# A nanobody against a BrnT family toxin

The target is a BrnT family toxin from the Microgenomates group.

Target sequence: MTVIKSLVWDDWNIDHIARHNVNPEEVEWVCSTRNVFAKGKQGTYKVIGQTQSGRYLTVIVAPRGRGWFYPVTARDSDKKEKRNVKNKIRT

Starting nanobody, numbered sequentially along the chain: EVQLVESGGGLVQAGGSLGLSCSASGLTSRPQYMGWYRQAPGKQREFVARISIFGFPVYADTVKGRFTISRDNAKNTVYLQMNSLKPEDTAVYYCSSEVDPYDEYWGQGTLVTVSS

Predicted complex (target, then binder):
Amino acid sequence: MTVIKSLVWDDWNIDHIARHNVNPEEVEWVCSTRNVFAKGKQGTYKVIGQTQSGRYLTVIVAPRGRGWFYPVTARDSDKKEKRNVKNKIRT
Amino acid sequence: EVQLVESGGGLVQAGGSLGLSCSASGLTSRPQYMGWYRQAPGKQREFVARISIFGFPVYADTVKGRFTISRDNAKNTVYLQMNSLKPEDTAVYYCSSEVDPYDEYWGQGTLVTVSS
Repeated sequence: MTVIKSLVWDDWNIDHIARHNVNPEEVEWVCSTRNVFAKGKQGTYKVIGQTQSGRYLTVIVAPRGRGWFYPVTARDSDKKEKRNVKNKIRT
Repeated sequence: EVQLVESGGGLVQAGGSLGLSCSASGLTSRPQYMGWYRQAPGKQREFVARISIFGFPVYADTVKGRFTISRDNAKNTVYLQMNSLKPEDTAVYYCSSEVDPYDEYWGQGTLVTVSS
């Protein structure tokens, strides 16, 4: 069961994540499957998980109400983030 | 005016297949998600499947492996292919279209009856 129901996409966030070689399908997968959902800075949240291909992504999302979130950015996860998701998802 | 029209409902034998479609007209923006919900008599409406604007599907556990959702973005049309149907799939199936958190539209529903 995930916290995120739906994502809001516009030209800006699609282009922004593309700068990190991330596409919306990868973000949709991470947000809708097993992930770590944690509080981030200034009202944002971190979503850490694996894409269908096994790539570890960290997605920063801002809430938009009614379970909708806006992906602000997405990047490959760092080593600490990978360890965190491996430990929590396996349990 | 926004209208969602479902079609393809009907009577089918258990183990059979049925395809539903839903066309949305009057939308000002392409929906972020289109989907299907269902409601059996005396029960709450339940999620069946949805598909994102990029074609990423999500299914309810009860239908995974049996149902396939797809969409045609040019026509603002969503489809639901239902295989291996069971009597418990009997319900009114509703199409949904979600542009953003506050612009959500629903069809009138199409009845699917699965007989044993």

All structures and binding outcomes here are computational estimates, and none has been measured.

## CDR1 and CDR3 at the target's strands

Round 1 makes the swaps Q32N/D100N in the starting design, which serves as the current lead. The variant's predicted binding underperforms the lead. The binder's Gln32, in CDR1, hydrogen-bonds to the backbone of target Trp9 and packs against Trp9 and Trp68, while Asp100, in CDR3, only grazes Trp68. Asparagine keeps glutamine's amide on a shorter arm and may not reach as far. However, the variant has no reliable modelled pose, and the two swaps cannot be judged separately.

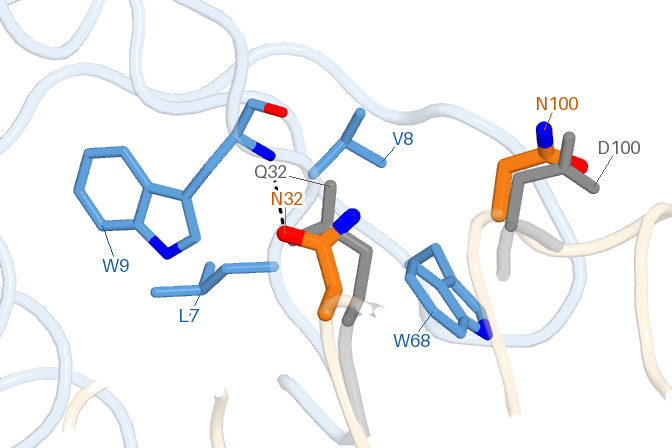
Q32N/D100N near target Leu7, Val8, Trp9 and Trp68, with old side chains in gray, new ones in orange and target residues in blue. Here and below, any dashes link polar atoms that lie close in one sampled model; only those that persist from model to model count as bonds in the text.

In round 2, Y33G/E98N is predicted to be unfavorable for binding. The binder's Tyr33 packs against target Ser6, Glu28 and Trp68, and hydrogen-bonds to Glu28 and the Leu7 backbone. Its Glu98 forms a salt bridge with target Lys5 and rests on Trp68. Glycine removes the entire ring and asparagine removes the charge, so either could explain why the complex can no longer be modelled with confidence.

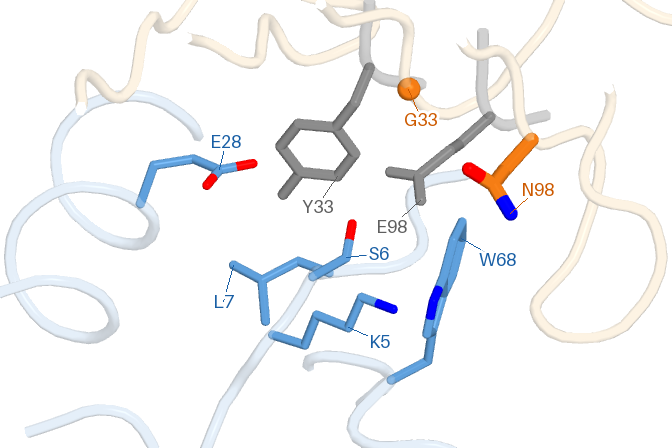
Y33G/E98N with target Lys5, Ser6, Leu7, Glu28 and Trp68.

Swap in Q32R alone, in round 3, and the nanobody ends up a weaker predicted binder, again without a trustworthy pose. This time the loss belongs to position 32. Arginine can donate hydrogen bonds, but its long, charged side chain probably fits poorly where neutral glutamine meets the target's backbone and tryptophans. The starting design remains the lead.

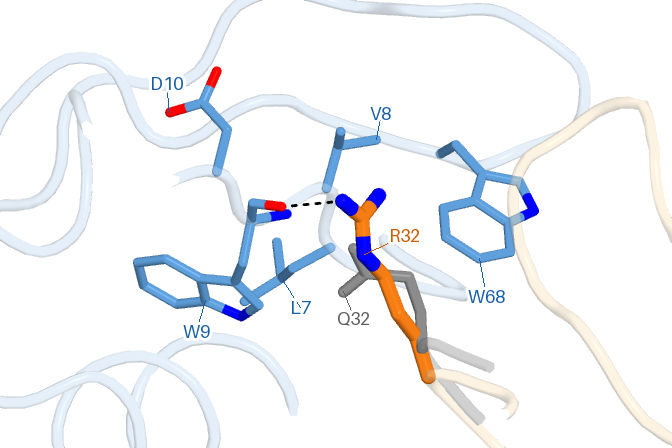
Q32R with target Leu7, Val8, Trp9, Asp10 and Trp68.

## CDR2 and the helical face

With I53L/F56M in place in round 4, the target is predicted to be engaged far better than by the current lead. Neither isoleucine nor leucine at binder position 53 makes steady contact. Met56 lies against the target's helical Glu28 and Trp29, as Phe56 did, and its flexible chain may settle there more easily than a rigid ring.

Nearby, the binder's Phe54 gains packing on target Glu25, while Tyr33 lets go of Glu28 and Gln32 stops packing on Trp9. A better prediction can therefore come with lost contacts. Neither swap can be credited alone, and both are carried forward in the new lead.

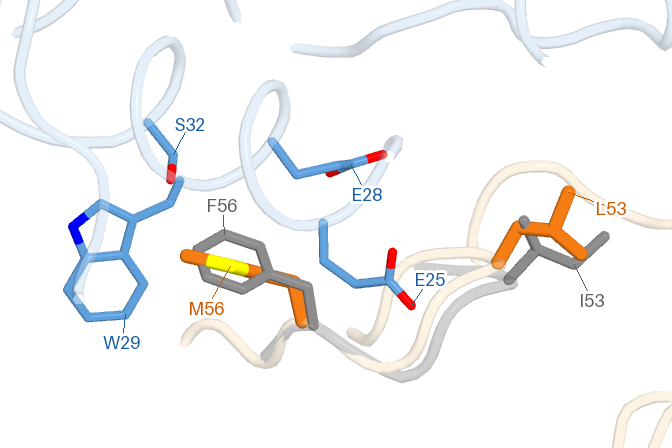
I53L/F56M with target Glu25, Glu28, Trp29 and Ser32.

Round 5 tries F54H. As long as this swap is included, the binder is expected to underperform the current lead by a wide margin. The binder's Phe54 sits among target Trp9, Ile14, Pro24 and Glu25. Histidine keeps all of these neighbors except Ile14, which suggests that a smaller, more polar ring fills this largely hydrophobic patch poorly. The binder's Gln32 and Tyr33 recover the contacts lost in round 4, but that does not compensate.

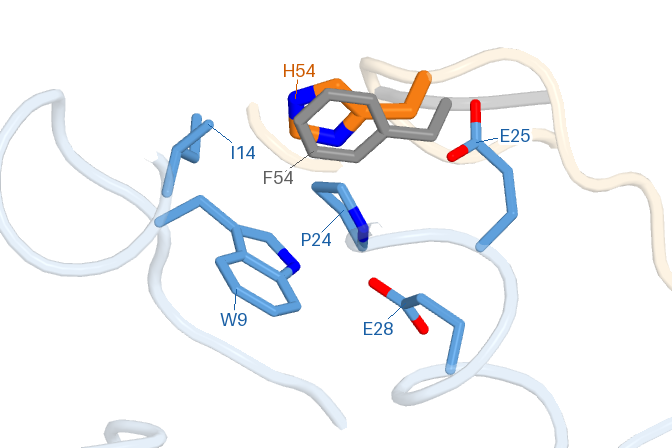
F54H with target Trp9, Ile14, Pro24, Glu25 and Glu28.

## Polar contacts from Lys5 to Trp9 of the target

Predicted binding after Y33F/D100E, in round 6, is far worse than that of the current lead, and no dependable pose emerges. The binder's Tyr33 had packed on target Ser6 and Trp68 and hydrogen-bonded to the Leu7 backbone. Phenylalanine keeps the ring but lacks the hydroxyl, so the loss of that bond is a plausible cause. The longer acid at binder position 100, beside target Trp68, may also contribute.

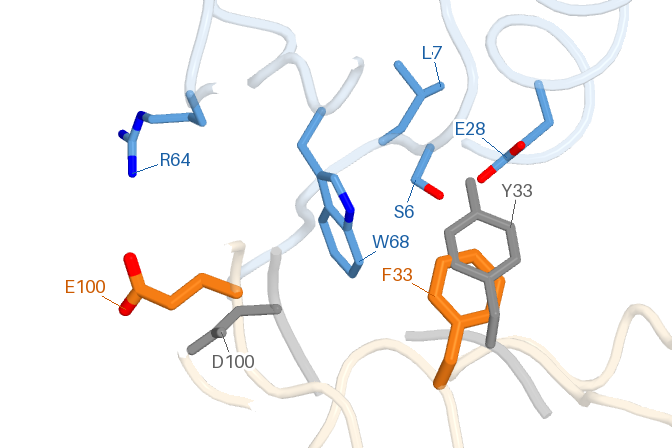
Y33F/D100E with target Ser6, Leu7, Glu28, Arg64 and Trp68.

In round 7, the Q32K/M56F variant's predicted binding falls far below the current lead's, and its placement on the target is uncertain. Lysine replaces a binder glutamine that packs on target Val8 and Trp68 and bonds to the Trp9 backbone. Phenylalanine returns to position 56, where methionine had covered target Glu28 and Trp29. The lysine echoes the poor showing of arginine in round 3, but the variant also undoes part of round 4, so both swaps are suspect.

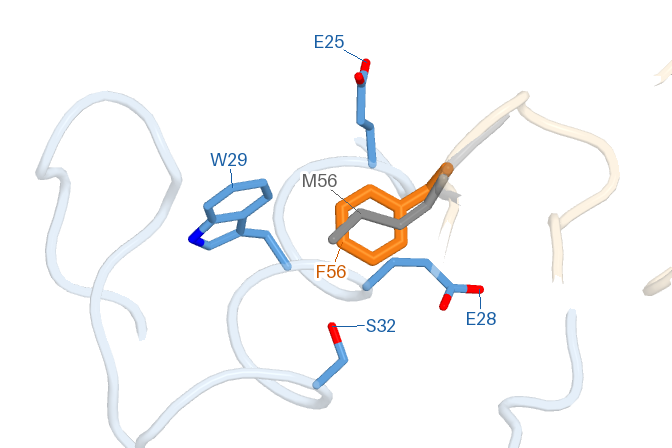
M56F with target Glu25, Glu28, Trp29 and Ser32.

R50K, in round 8, is unfavorable for predicted binding. The binder's Arg50, in CDR2, hydrogen-bonds to target Ser6 and the Lys5 backbone, and lysine keeps the same bonds and the same charge. The contacts thus do not explain the decline, although arginine's broad guanidinium group may hold these partners in better geometry. The round 4 design stays in the lead.

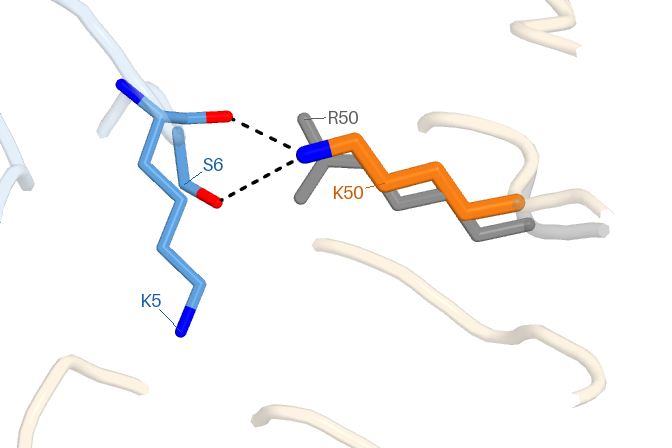
R50K with target Lys5 and Ser6.

## CDR3 and its neighboring loops

Swap in V99L, in round 9, and the nanobody ends up a stronger predicted binder. Its Val99 only brushes target Trp68, and Leu99 has no steady contact with the target at all. Direct contacts do not account for the gain; leucine may instead help CDR3 take up a suitable shape. V99L is carried forward into the new lead.

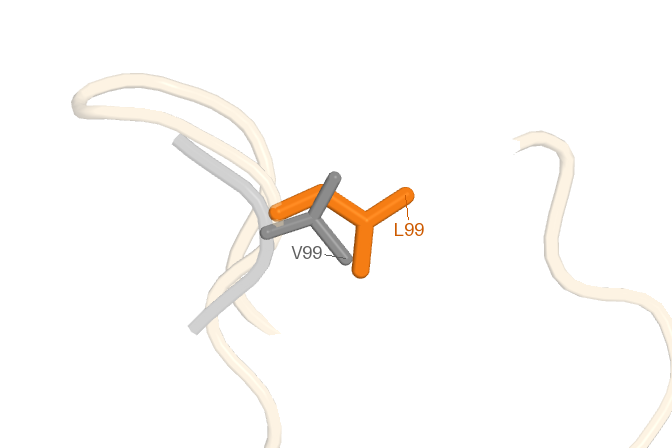
V99L, with no target residue close enough to be drawn.

With L53R/F54G/E98T in place in round 10, the target is predicted to be engaged far worse than by the current lead, with no convincing pose. In the lead, the binder's Leu53 grazes target Trp9, Glu98 packs on Trp68, and Phe54 spans Trp9, Ile14, Pro24, Glu25 and Glu28. Stripping away the Phe54 ring is the likeliest cause, since even histidine fared badly there, though the other swaps may add to the damage.

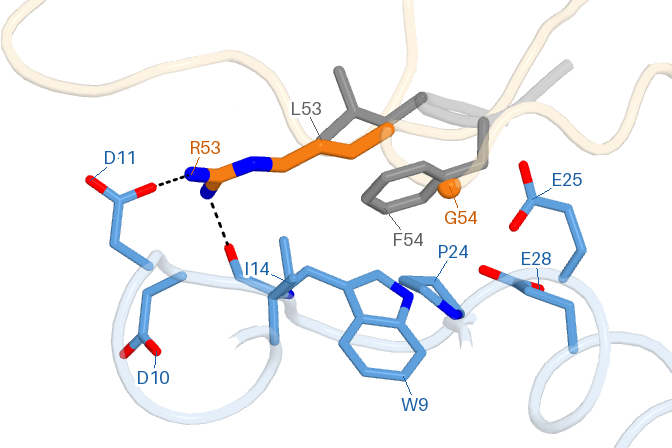
L53R/F54G with target Trp9, Asp10, Asp11, Ile14, Pro24, Glu25 and Glu28.

Round 11 introduces L53I/D100Y. As long as this pair is included, the binder is expected to trail the current lead badly, and its pose is unresolved. Both original residues make only glancing contact, Leu53 with target Trp9 and Asp100 with Trp68. Restoring isoleucine reverses part of round 4, while tyrosine puts a large ring into CDR3. Light contact evidently does not mean that positions can be changed freely.

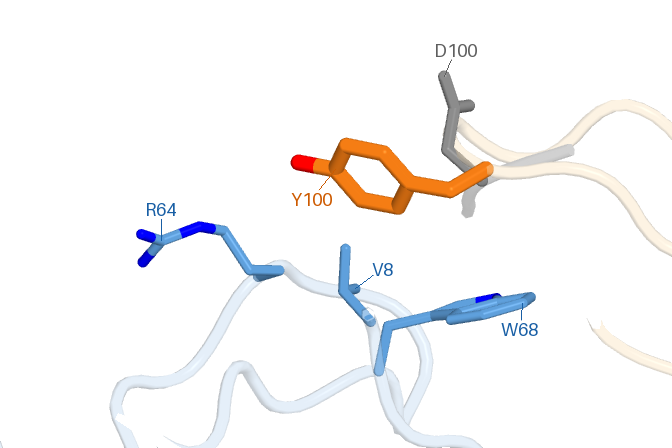
D100Y with target Val8, Arg64 and Trp68.

Predicted binding after Y33F/D100L, in round 12, is far worse than that of the current lead, and the binder again cannot be placed reliably. As in round 6, it loses the tyrosine hydroxyl at a position that bonds to the target's Leu7 backbone. The repeated result supports a role for that hydroxyl. It does not isolate one, because both variants also alter position 100, here to a hydrophobic leucine.

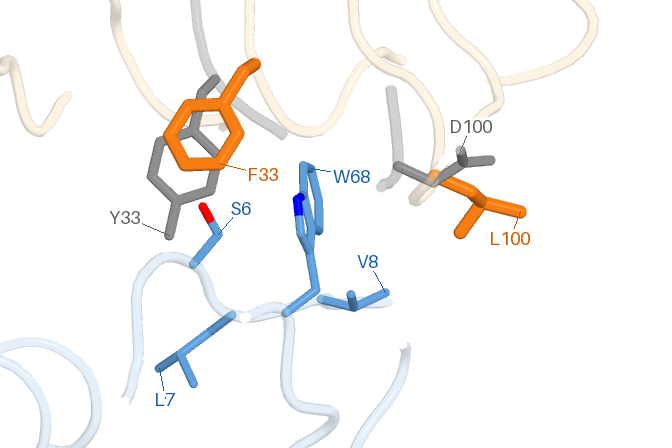
Y33F/D100L with target Ser6, Leu7, Val8 and Trp68.

In round 13, the E98A/D100T variant's predicted binding underperforms the current lead by a large margin. Locally little changes: the binder's Ala98 still packs on target Trp68, and Thr100 skims it as aspartate did. Farther away, the binder's Tyr33 loses its bond to the Leu7 backbone and Arg50 loses its bond to Ser6, while Met56 gains contact with target Ser32. The swaps may shift the binder enough to loosen its hold on the strand.

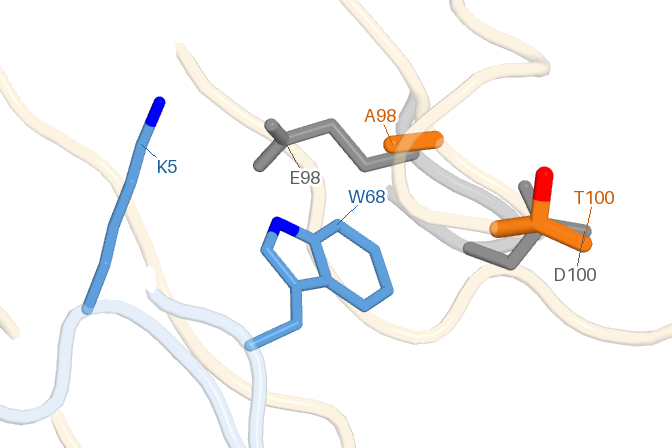
E98A/D100T with target Lys5 and Trp68.

D100G/D103E/E104D, in round 14, is predicted to be favorable for binding. The binder's Gly100 remains in marginal contact with target Trp68, and positions 103 and 104 have no steady target contact before or after. No new contact explains the improvement. Glycine may let CDR3 bend more comfortably ahead of Pro101, but the exchanged acids could matter too. All three swaps are carried forward in the new lead.

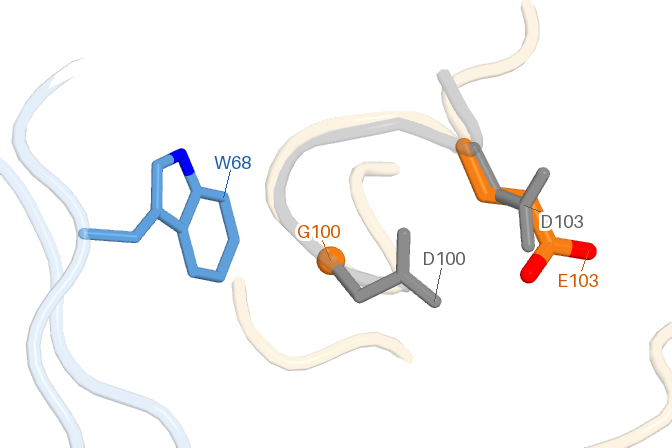
D100G/D103E with target Trp68.

## CDR2 between strand and helix

Swap in R50D/L53F/M56K, in round 15, and the nanobody ends up a far weaker predicted binder. Its Asp50, shorter and opposite in charge, makes neither of arginine's bonds to target Lys5 and Ser6. Phe53 loses leucine's light touch on Trp9. Lys56 gives up methionine's packing on Glu28 and Trp29 and only grazes target Ser32, so a nearby acid is no guarantee of a salt bridge.

The disturbance spreads: the binder's Tyr33 and Ser52 lose their hydrogen bonds to target Leu7 and Glu28 respectively, and Phe54 leaves Glu25. New contacts from the binder's Arg30 to target Trp9 and Asp10 do not make up the difference.

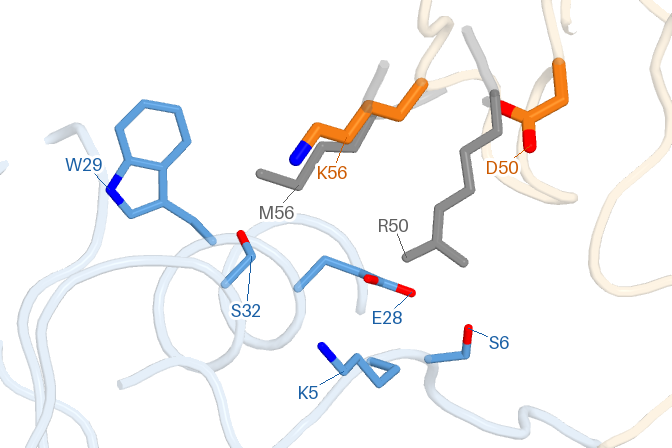
R50D/M56K with target Lys5, Ser6, Glu28, Trp29 and Ser32.

## The CDR3 tip and target Trp68

With P101W in place in round 16, the target is predicted to be engaged far worse than by the current lead. The binder's Pro101 packs on target Arg64 and Trp68, and its backbone hydrogen-bonds to Arg66. Tryptophan keeps these contacts and adds Val8, but the neighboring Tyr102 loses its packing on Arg66. Proline's compact, rigid ring probably sets the loop's shape, which may be worth more than extra surface.

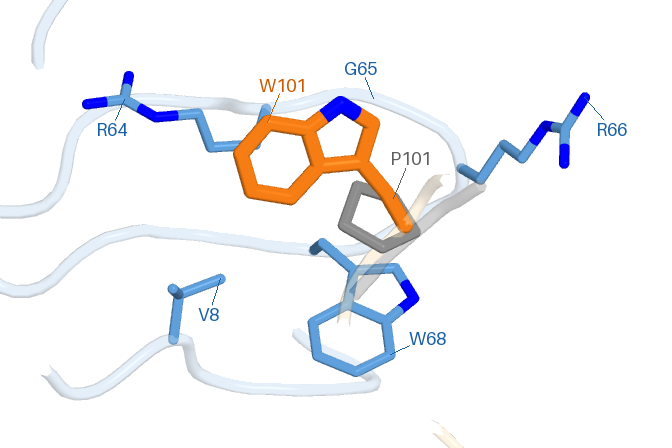
P101W with target Val8, Arg64, Gly65, Arg66 and Trp68.

Round 17 tests G100Y. As long as it is included, the binder is expected to fall well short of the current lead. Where glycine hardly met target Trp68, tyrosine packs on Val8, Arg64 and Trp68. In doing so it seems to displace the binder's own residues, as Gln32 leaves Val8 and Pro101 leaves Arg64. At target Glu28, the binder's Tyr33 regains its bond and packing, while Ser52 trades its bond for packing. This isolated swap suggests that bulk at position 100 disrupts the surrounding fit.

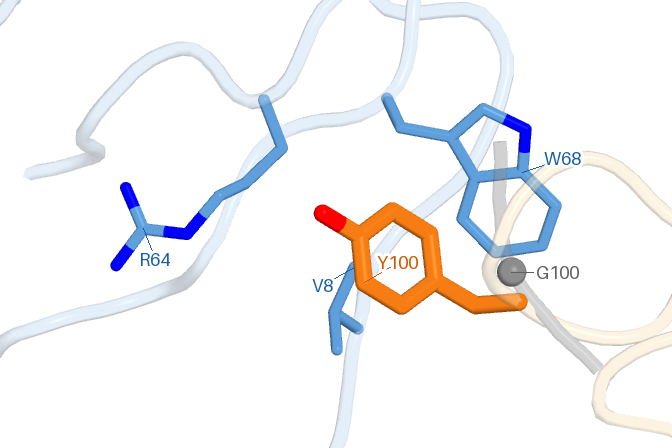
G100Y with target Val8, Arg64 and Trp68.

Predicted binding after Q32W/G100F/P101K, in round 18, is far worse than that of the current lead, with no credible pose. Tryptophan replaces the binder glutamine that packs on target Val8, Trp9 and Trp68 and bonds to the Trp9 backbone. Phenylalanine adds bulk beside Trp68, and lysine removes the proline lying against Arg64 and Trp68. Each position has already proved sensitive alone, so no single swap can be blamed.

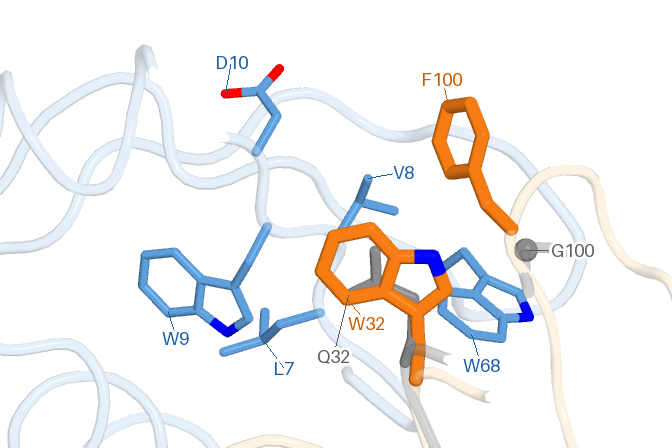
Q32W/G100F with target Leu7, Val8, Trp9, Asp10 and Trp68.

## What the target wants from a binder

The best design is the lead from round 14, carrying I53L/F56M/V99L/D100G/D103E/E104D. It is predicted to bind far better than the starting nanobody, and its interface is modelled with confidence.

Final sequence: EVQLVESGGGLVQAGGSLGLSCSASGLTSRPQYMGWYRQAPGKQREFVARISLFGMPVYADTVKGRFTISRDNAKNTVYLQMNSLKPEDTAVYYCSSELGPYEDYWGQGTLVTVSS

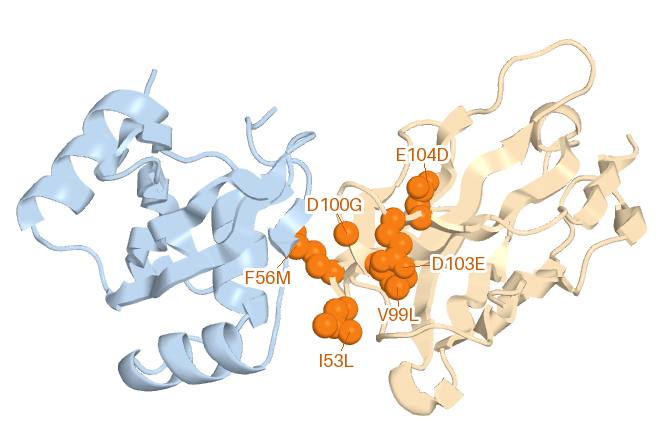
The whole final complex, with the target in pale blue, the binder in pale orange and side chains that differ from the start as orange spheres.

Along the target's stretch from Lys5 to Trp9, the predictions favor well-placed hydrogen-bonding side chains. The binder's Arg50 meets Lys5 and Ser6, Tyr33 meets the Leu7 backbone, and Gln32 meets the Trp9 backbone. Even a conservative lysine at 50 is disfavored, as is every variant that replaces Gln32 or Tyr33.

On the helical face, the predictions favor a hydrophobic ring at binder position 54, with phenylalanine covering target Trp9, Ile14, Pro24, Glu25 and Glu28. Beside it, Ser52 bonds to target Glu28, and the flexible Met56, favored together with Leu53, lies on Glu28 and Trp29.

Around target Arg64, Arg66 and Trp68, they favor a CDR3 that keeps Glu98, Pro101 and Tyr102 in contact, supported by Leu99 and a small residue at 100, glycine in the best design. They argue against large aromatics at 100 or 101, positive charge at 32 and a more polar ring at 54. Added contacts are no sure guide here: the predicted gains come from swaps that preserve the main anchors and appear to adjust the loops around them.